# Fitting a minibinder to a GNAT acetyltransferase, swap by swap

An arginine on one of the target's helices offers a binder both a long side chain to rest against and a charged tip to bond with. It belongs to a GNAT family acetyltransferase from Sphingomonadales, at a site that mixes small hydrophobic residues with several acidic ones.

The target, which may be one domain of the full protein: MNALPAGYELTFERIDAVAAHAYLTRSYWSAGIPLATVERALANSLAVAVWHEDAQVALARVVTDRATFAYLADVYVLEDHRGRGLSKAMVQALHDHADLQGLRRWSLFTLDAQSLYASLGWQPLAHPERAMERHFPDVYR

The starting design, a 66-residue minibinder: QKFKFSDIDFSGLSKEEIDELAIIMAEIYQKIQQLPSSIDKKLLRSYREDFKEGFYNFFKYYEKNQ

This is the structural model for those sequences.
Amino acid sequence: MNALPAGYELTFERIDAVAAHAYLTRSYWSAGIPLATVERALANSLAVAVWHEDAQVALARVVTDRATFAYLADVYVLEDHRGRGLSKAMVQALHDHADLQGLRRWSLFTLDAQSLYASLGWQPLAHPERAMERHFPDVYR
Amino acid sequence: QKFKFSDIDFSGLSKEEIDELAIIMAEIYQKIQQLPSSIDKKLLRSYREDFKEGFYNFFKYYEKNQ
Repeated sequence: MNALPAGYELTFERIDAVAAHAYLTRSYWSAGIPLATVERALANSLAVAVWHEDAQVALARVVTDRATFAYLADVYVLEDHRGRGLSKAMVQALHDHADLQGLRRWSLFTLDAQSLYASLGWQPLAHPERAMERHFPDVYR
Repeated sequence: QKFKFSDIDFSGLSKEEIDELAIIMAEIYQKIQQLPSSIDKKLLRSYREDFKEGFYNFFKYYEKNQ
């Protein structure tokens, strides 16, 4: 399905790390993340961006071994570009990516986008009691 | 002899001033990415390129000196 509105281009080949940093370092989930950390994260991820008029206006990335799992992270759309299906298009492009077929598990955390991901076939954890984490919320301070 | 944002020297700022500037710089770059389409596209592209280089240089300097 070719779902992007006119003027938007989805690409895996052109990722602006400076734009990603400007957004992520101000986000609630990555406040204070250094540019060098964003660069390293993108270099070790499969990332997709949406461009509009020569600016990156949206990003999503997966951390993955391209064989068994993917962790979806850093999905954002700049405020003036929201409500146009860009997040859905990016996640669908990741789902359809040739290197990401046959994975046993895709995972994410979201504050409030459960309905978006449900529309794309994601479900709440069947067994949340089996999930564990080591969390370091102050790592960028 | 046009002033380039990427040429700004930040070495005279205090720790507190540069920390505050880092917040402001990230916000400014994000807002530049959202400038309205009615702005001359060649001019807008030129500003984005200069500011991208300047923001990259600033954050490399900032992080090196933490």

The binder meets the site with two helices. Helix 1 lies against target R26, A22, A55 and L78, while helix 2 reaches from target E53 past D16 and V18 to L35. Each variant makes its swaps in the best design so far, the incumbent, and is compared with it. All structures and binding effects here are computed predictions, and none is an experimental measurement.

## 1. What does Q33W do in helix 1?

Prediction: The variant is a far poorer predicted binder. Binder Q33 rests against target A55, but with tryptophan there, no reliable bound arrangement emerges. The double ring may be too bulky for the space. The starting design remains the incumbent.

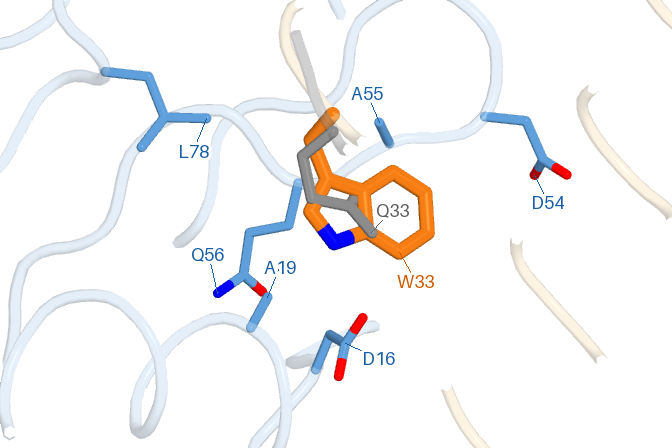
Q33W overlaid on the earlier pose, with the old side chain in gray, the new one in orange and target residues including A19, A55 and L78 in blue. Only one of the repeated predictions is pictured each time, with dashes for its possible hydrogen bonds; a bond that most other predictions lack is treated as absent in the text.

## 2. How does K52Y fare in helix 2?

Prediction: This swap makes a much poorer predicted binder and is dropped. Binder K52 lies against target D16 and V18 and forms a salt bridge with D16. The variant cannot be placed with confidence, plausibly because uncharged tyrosine cannot replace that charge pairing.

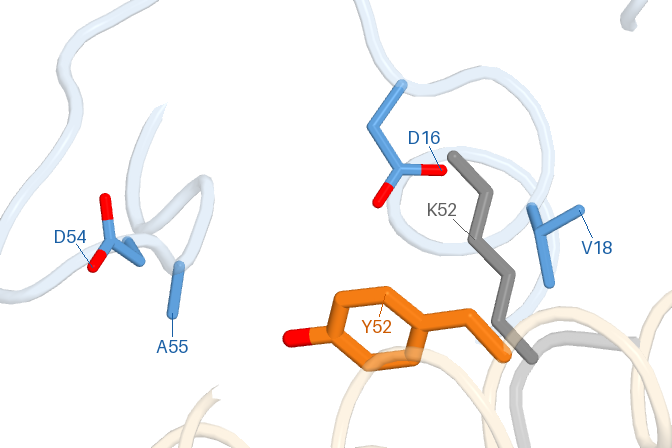
K52Y beside target D16, V18, D54 and A55.

## 3. What happens with A26P in helix 1?

Prediction: A better predicted binder results, and it becomes the incumbent. Alanine touches only target R26, whereas the proline ring also reaches A22 and T25. One turn along, binder Q30 gains contact with target A22 and Y23, plus a hydrogen bond to the A22 backbone. Proline often disrupts helices, but here the closer fit appears to outweigh any such cost.

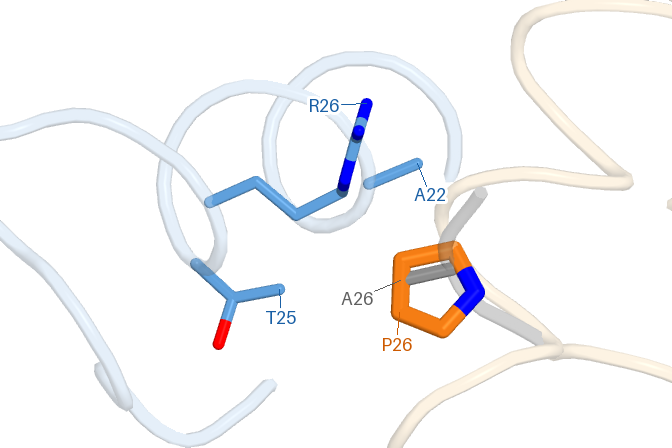
A26P with target A22, T25 and R26.

## 4. What do R48S and E63M do together?

Prediction: The pair gives a far poorer predicted binder, and neither swap is kept. In the incumbent's helix 2, R48 hydrogen-bonds to the backbone of target E53. Binder E63 sits against target P34 and L35 and bonds to the backbone of L35 and A36. Serine is probably too short for the first job, and methionine lacks the oxygens for the second. The variant has no dependable pose, and the two effects cannot be separated.

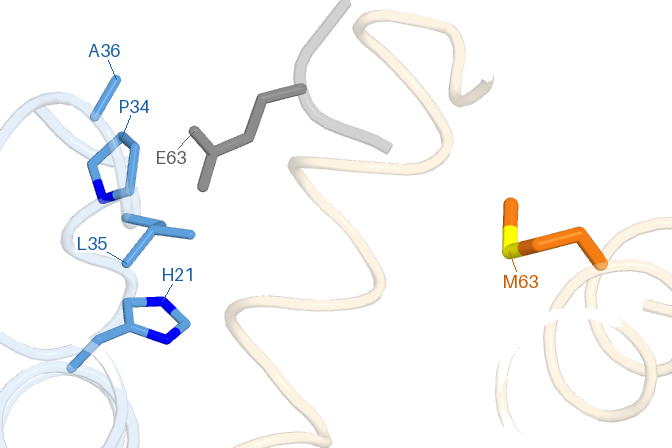
E63M overlaid on the earlier pose, near target P34, L35 and A36.

## 5. How does Q33L combine with E63W?

Prediction: This variant is a much poorer predicted binder, so the incumbent stands. In helix 1, leucine keeps glutamine's contact with target A55 and adds A19 and L78. In helix 2, tryptophan touches only target P34, giving up glutamate's packing against L35 and both backbone hydrogen bonds. That loss is the likelier cause, though this pair alone cannot establish it.

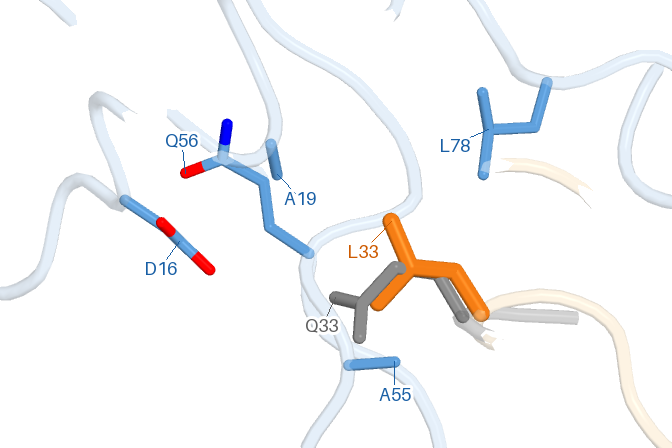
Q33L among target A19, A55 and L78.

## 6. What follows from Y29K in helix 1?

Prediction: Lysine makes the design a far poorer predicted binder, and tyrosine stays. The ring of binder Y29 covers target V18, A19 and A22, while the variant's position on the target is uncertain. A charge may be costly on this nonpolar patch, where it would be partly cut off from water.

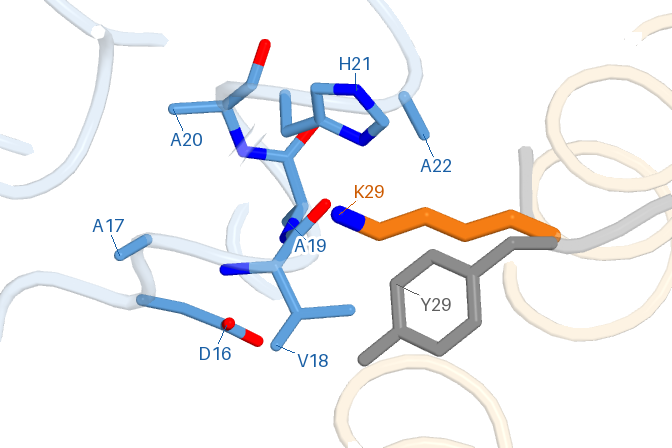
Y29K overlaid on the earlier pose, by target D16, V18, A19 and A22.

## 7. What is the effect of E63D in helix 2?

Prediction: The result is a poorer predicted binder, which is set aside. Aspartate has glutamate's charge but is one carbon shorter. It still touches target P34 and bonds to the L35 backbone, but loses the A36 bond and the packing against L35. Binder K52 also stops packing against target D16. Reach seems to matter at position 63, even with the charge preserved.

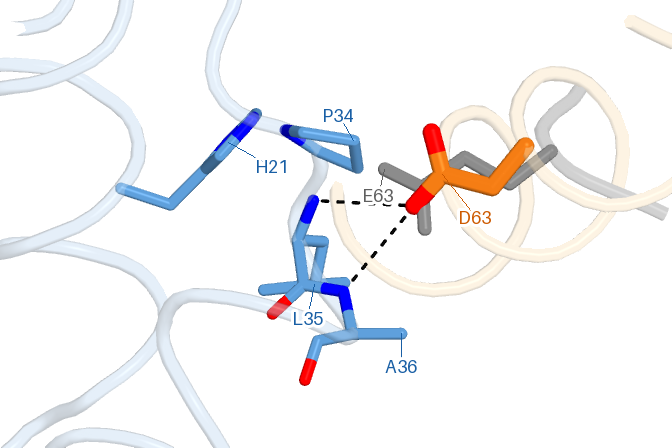
E63D next to target P34, L35 and A36.

## 8. How does the design respond to Y56L?

Prediction: It becomes a poorer predicted binder, so Y56 is retained. This helix 2 tyrosine spans target V18 and L35, whereas leucine reaches only V18. The salt bridge from binder K60 to target E39 also disappears. Leucine is suitably hydrophobic but apparently too short to cover both residues.

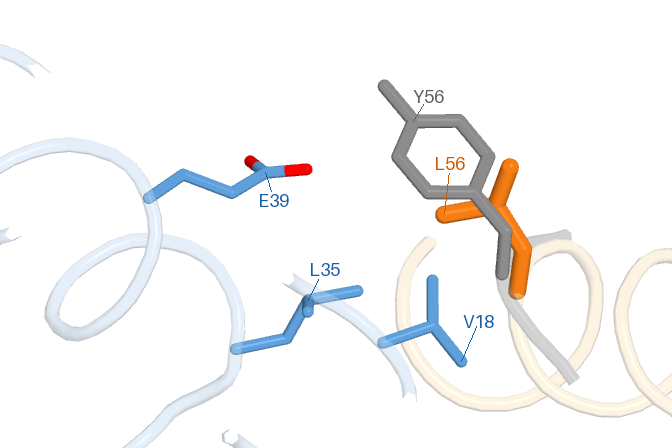
Y56L with target V18, L35 and E39.

## 9. What comes of F59Y in helix 2?

Prediction: The variant is about as good a predicted binder as the incumbent, which keeps its place. Either ring lies against target H21 and L35. The added hydroxyl finds no partner on the target, suggesting that the ring does the work.

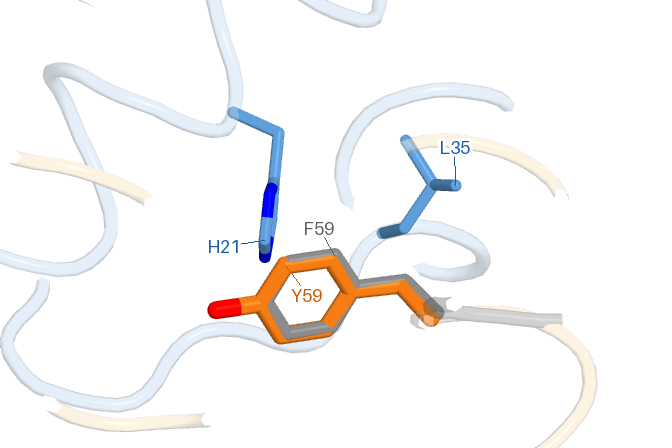
F59Y alongside target H21 and L35.

## 10. Where does E63I leave the design?

Prediction: It ends up a far poorer predicted binder, and the swap is discarded. Isoleucine's side chain cannot make glutamate's hydrogen bonds to the backbone of target L35 and A36, and no convincing complex forms in the model. With aspartate as the milder setback, the pattern points to those bonds as an anchor for helix 2.

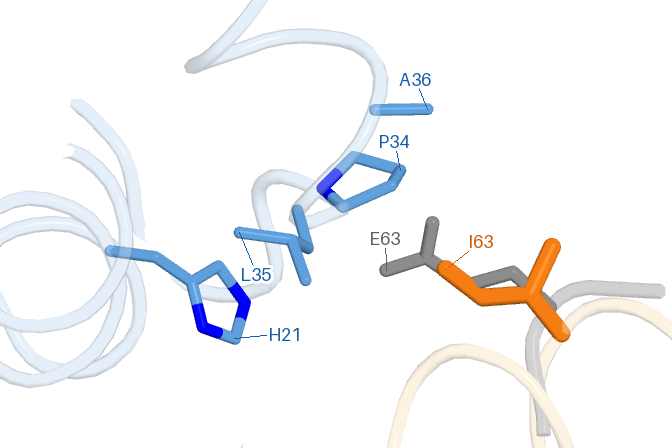
E63I near target H21, P34, L35 and A36.

## 11. What does Q33L do on its own?

Prediction: Alone, it yields a better predicted binder and joins A26P in the incumbent. Where glutamine meets only target A55, leucine touches A19, A55 and L78. It seems to fill a hydrophobic recess that cannot take tryptophan. This also implicates E63W as the damaging swap in variant 5, where it masked a useful change.

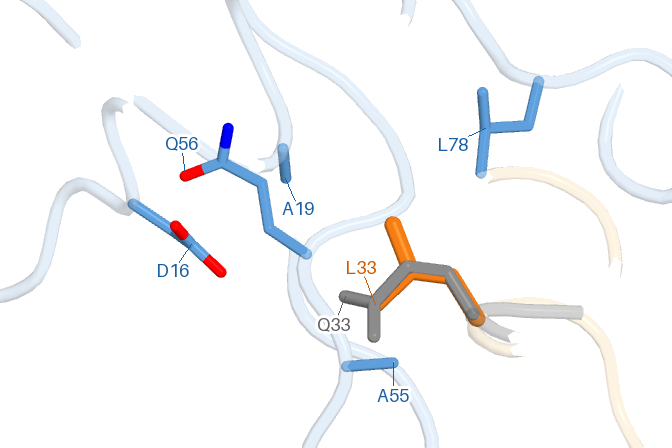
Q33L with target A19, A55 and L78.

## 12. How does D7S play out?

Prediction: Predicted binding is essentially unchanged, and the swap is not adopted. Binder position 7 lies in a loop, where neither aspartate nor serine makes lasting contact with the target.

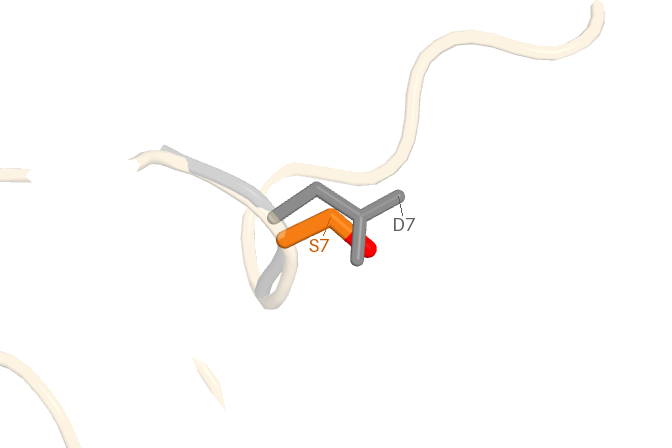
D7S, with no target residue close enough to be drawn.

## 13. What happens when P26A accompanies L35T?

Prediction: Together they make a much poorer predicted binder, and both are dropped. Back at binder position 26, alanine touches target A22 and R26 but loses T25. The binder's own L35, in a loop, only grazes target E53, as does threonine. Losing proline's fit agrees with variant 3, but the loop swap may contribute in ways the contacts do not show.

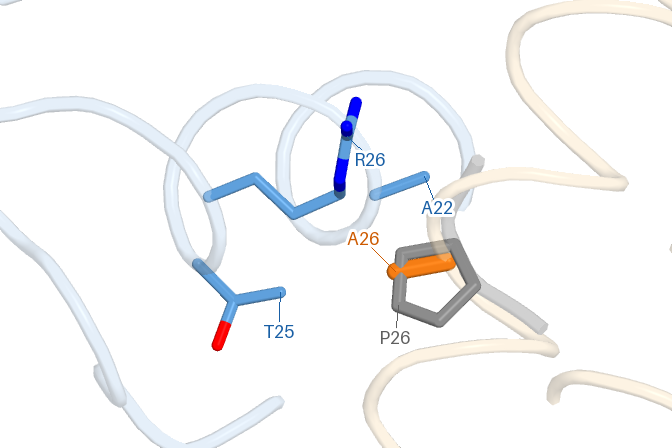
P26A beside target A22, T25 and R26.

## 14. How do Y29N and F55M fare as a pair?

Prediction: The variant is a comparable predicted binder, leaving the incumbent in place. In helix 1, asparagine keeps tyrosine's contact with target A22 but loses V18 and A19. In helix 2, methionine keeps phenylalanine's contact with target V18 but loses H21 and A22.

The contacts do not explain why this costs so little. At least in this pairing, position 29 can do without a ring, so the trouble with Y29K may lie in lysine itself.

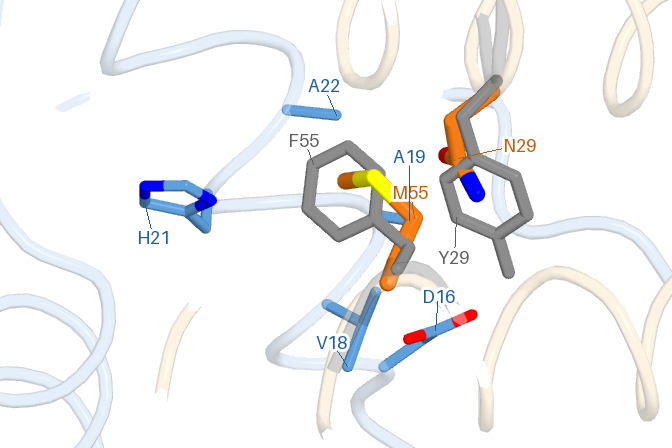
Y29N and F55M around target V18, A19, H21 and A22.

## 15. What is the joint effect of Q34M and R48L?

Prediction: A far poorer predicted binder emerges, and neither swap goes forward. Binder Q34, in helix 1, lies against target L78 and D80 and bonds to the D80 backbone. Binder R48, in helix 2, bonds to the backbone of target E53. Neither nonpolar replacement can supply such bonds, which may be why the variant finds no trustworthy pose. Either swap, or both, could be responsible.

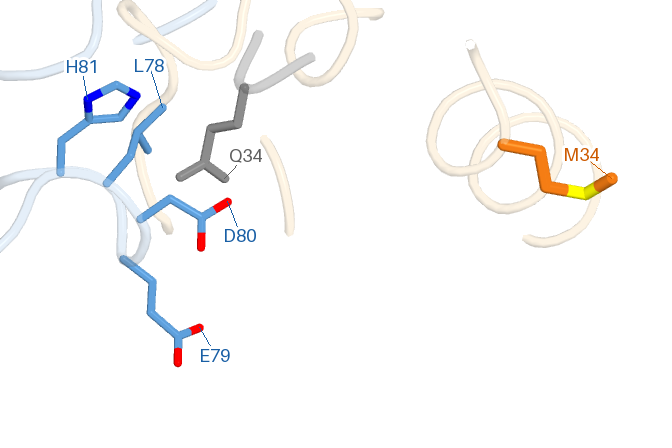
Q34M overlaid on the earlier pose, by target L78, E79, D80 and H81.

## 16. What comes of pairing D7S with F55Y?

Prediction: The variant is a far better predicted binder, and both swaps enter the incumbent. Binder S7 makes no steady contact with the target. In helix 2, Y55 keeps phenylalanine's contacts with target V18, H21 and A22 and adds hydrogen bonds to H21 and the A22 backbone. Two bonds seen in the starting design also return, from binder Y29 to target D16 and from binder Q30 to target R26.

Since D7S alone changes little, F55Y probably deserves the credit. Its hydroxyl finds polar partners, which the same swap at position 59 does not achieve.

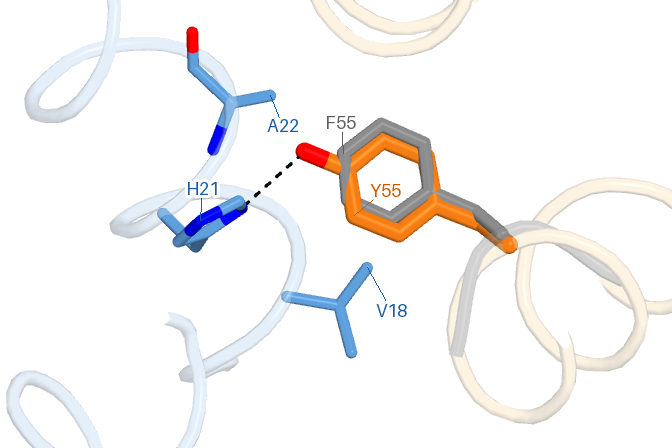
F55Y with target V18, H21 and A22.

## 17. What does Q34Y do in helix 1?

Prediction: Tyrosine here makes a much poorer predicted binder, so glutamine stays. The ring preserves contact with target L78 and D80, and a hydrogen bond to the E79 backbone persists, but the bond to the D80 backbone is gone. Binder L33 also loses touch with target A19. The bulkier side chain may both miss a bond and unsettle its neighbor.

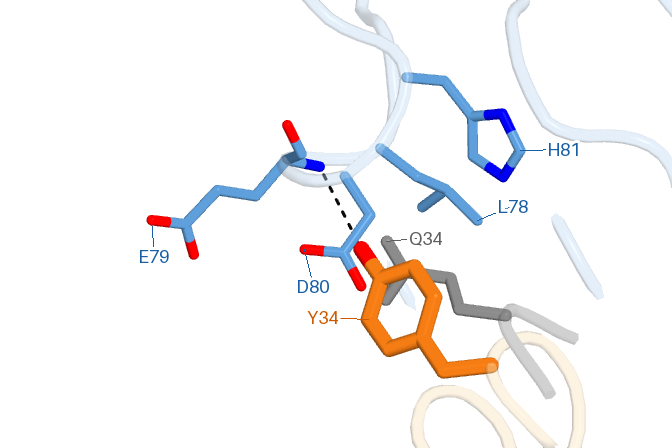
Q34Y near target L78, E79, D80 and H81.

## 18. How does E27D fare in helix 1?

Prediction: It is neither a clearly better nor a clearly poorer predicted binder, and the incumbent holds. Glutamate rests against target R26, while aspartate forms a salt bridge with it. That arginine gains a hydrogen bond to the backbone of binder I23 but loses one to binder Q30, which picks up contact with target L78. The gains and the loss appear to cancel.

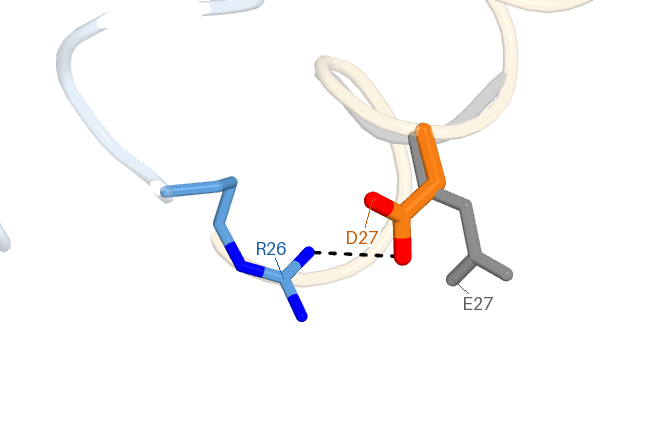
E27D beside target R26.

## What this target wants from a binder

The best design is variant 16, which carries D7S, A26P, Q33L and F55Y. It is a far better predicted binder than the starting design, and its interface is modelled with confidence.

Its sequence: QKFKFSSIDFSGLSKEEIDELAIIMPEIYQKILQLPSSIDKKLLRSYREDFKEGYYNFFKYYEKNQ

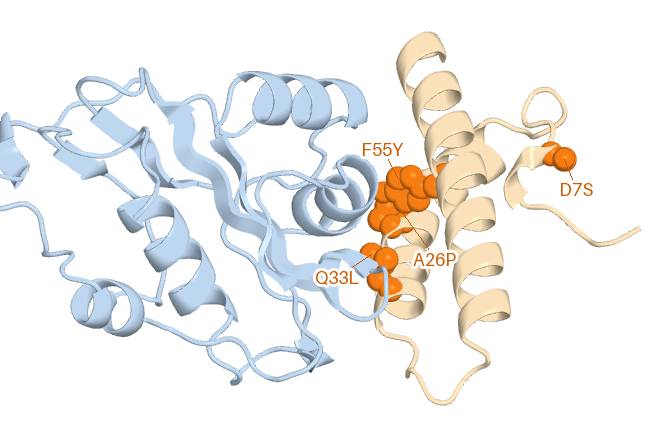
The final complex, with the target in pale blue, the binder in pale orange and the side chains that differ from the start as orange spheres.

On helix 1, the predictions favor compact nonpolar side chains in two places: proline at 26, against target A22, T25 and R26, and leucine at 33, among target A19, A55 and L78. On helix 2 they favor rings. Tyrosine at 55 both packs and hydrogen-bonds at target H21 and A22, tyrosine at 56 spans target V18 and L35, and position 59 takes phenylalanine or tyrosine.

Around this core, they favor polar side chains with enough reach. Binder Q34 bonds to the target backbone at E79 and D80, binder E63 does so at L35 and A36, and binder K52 pairs with target D16. Binder R48 looks worth keeping too, although it is only ever swapped alongside another residue. Serine at 7 and aspartate at 27 make little difference.

The predictions disfavor tryptophan at 33, tyrosine at 34 or 52, lysine at 29, leucine at 56, and a shorter or nonpolar residue at 63. The swaps they reward keep a position's existing contacts and add new ones.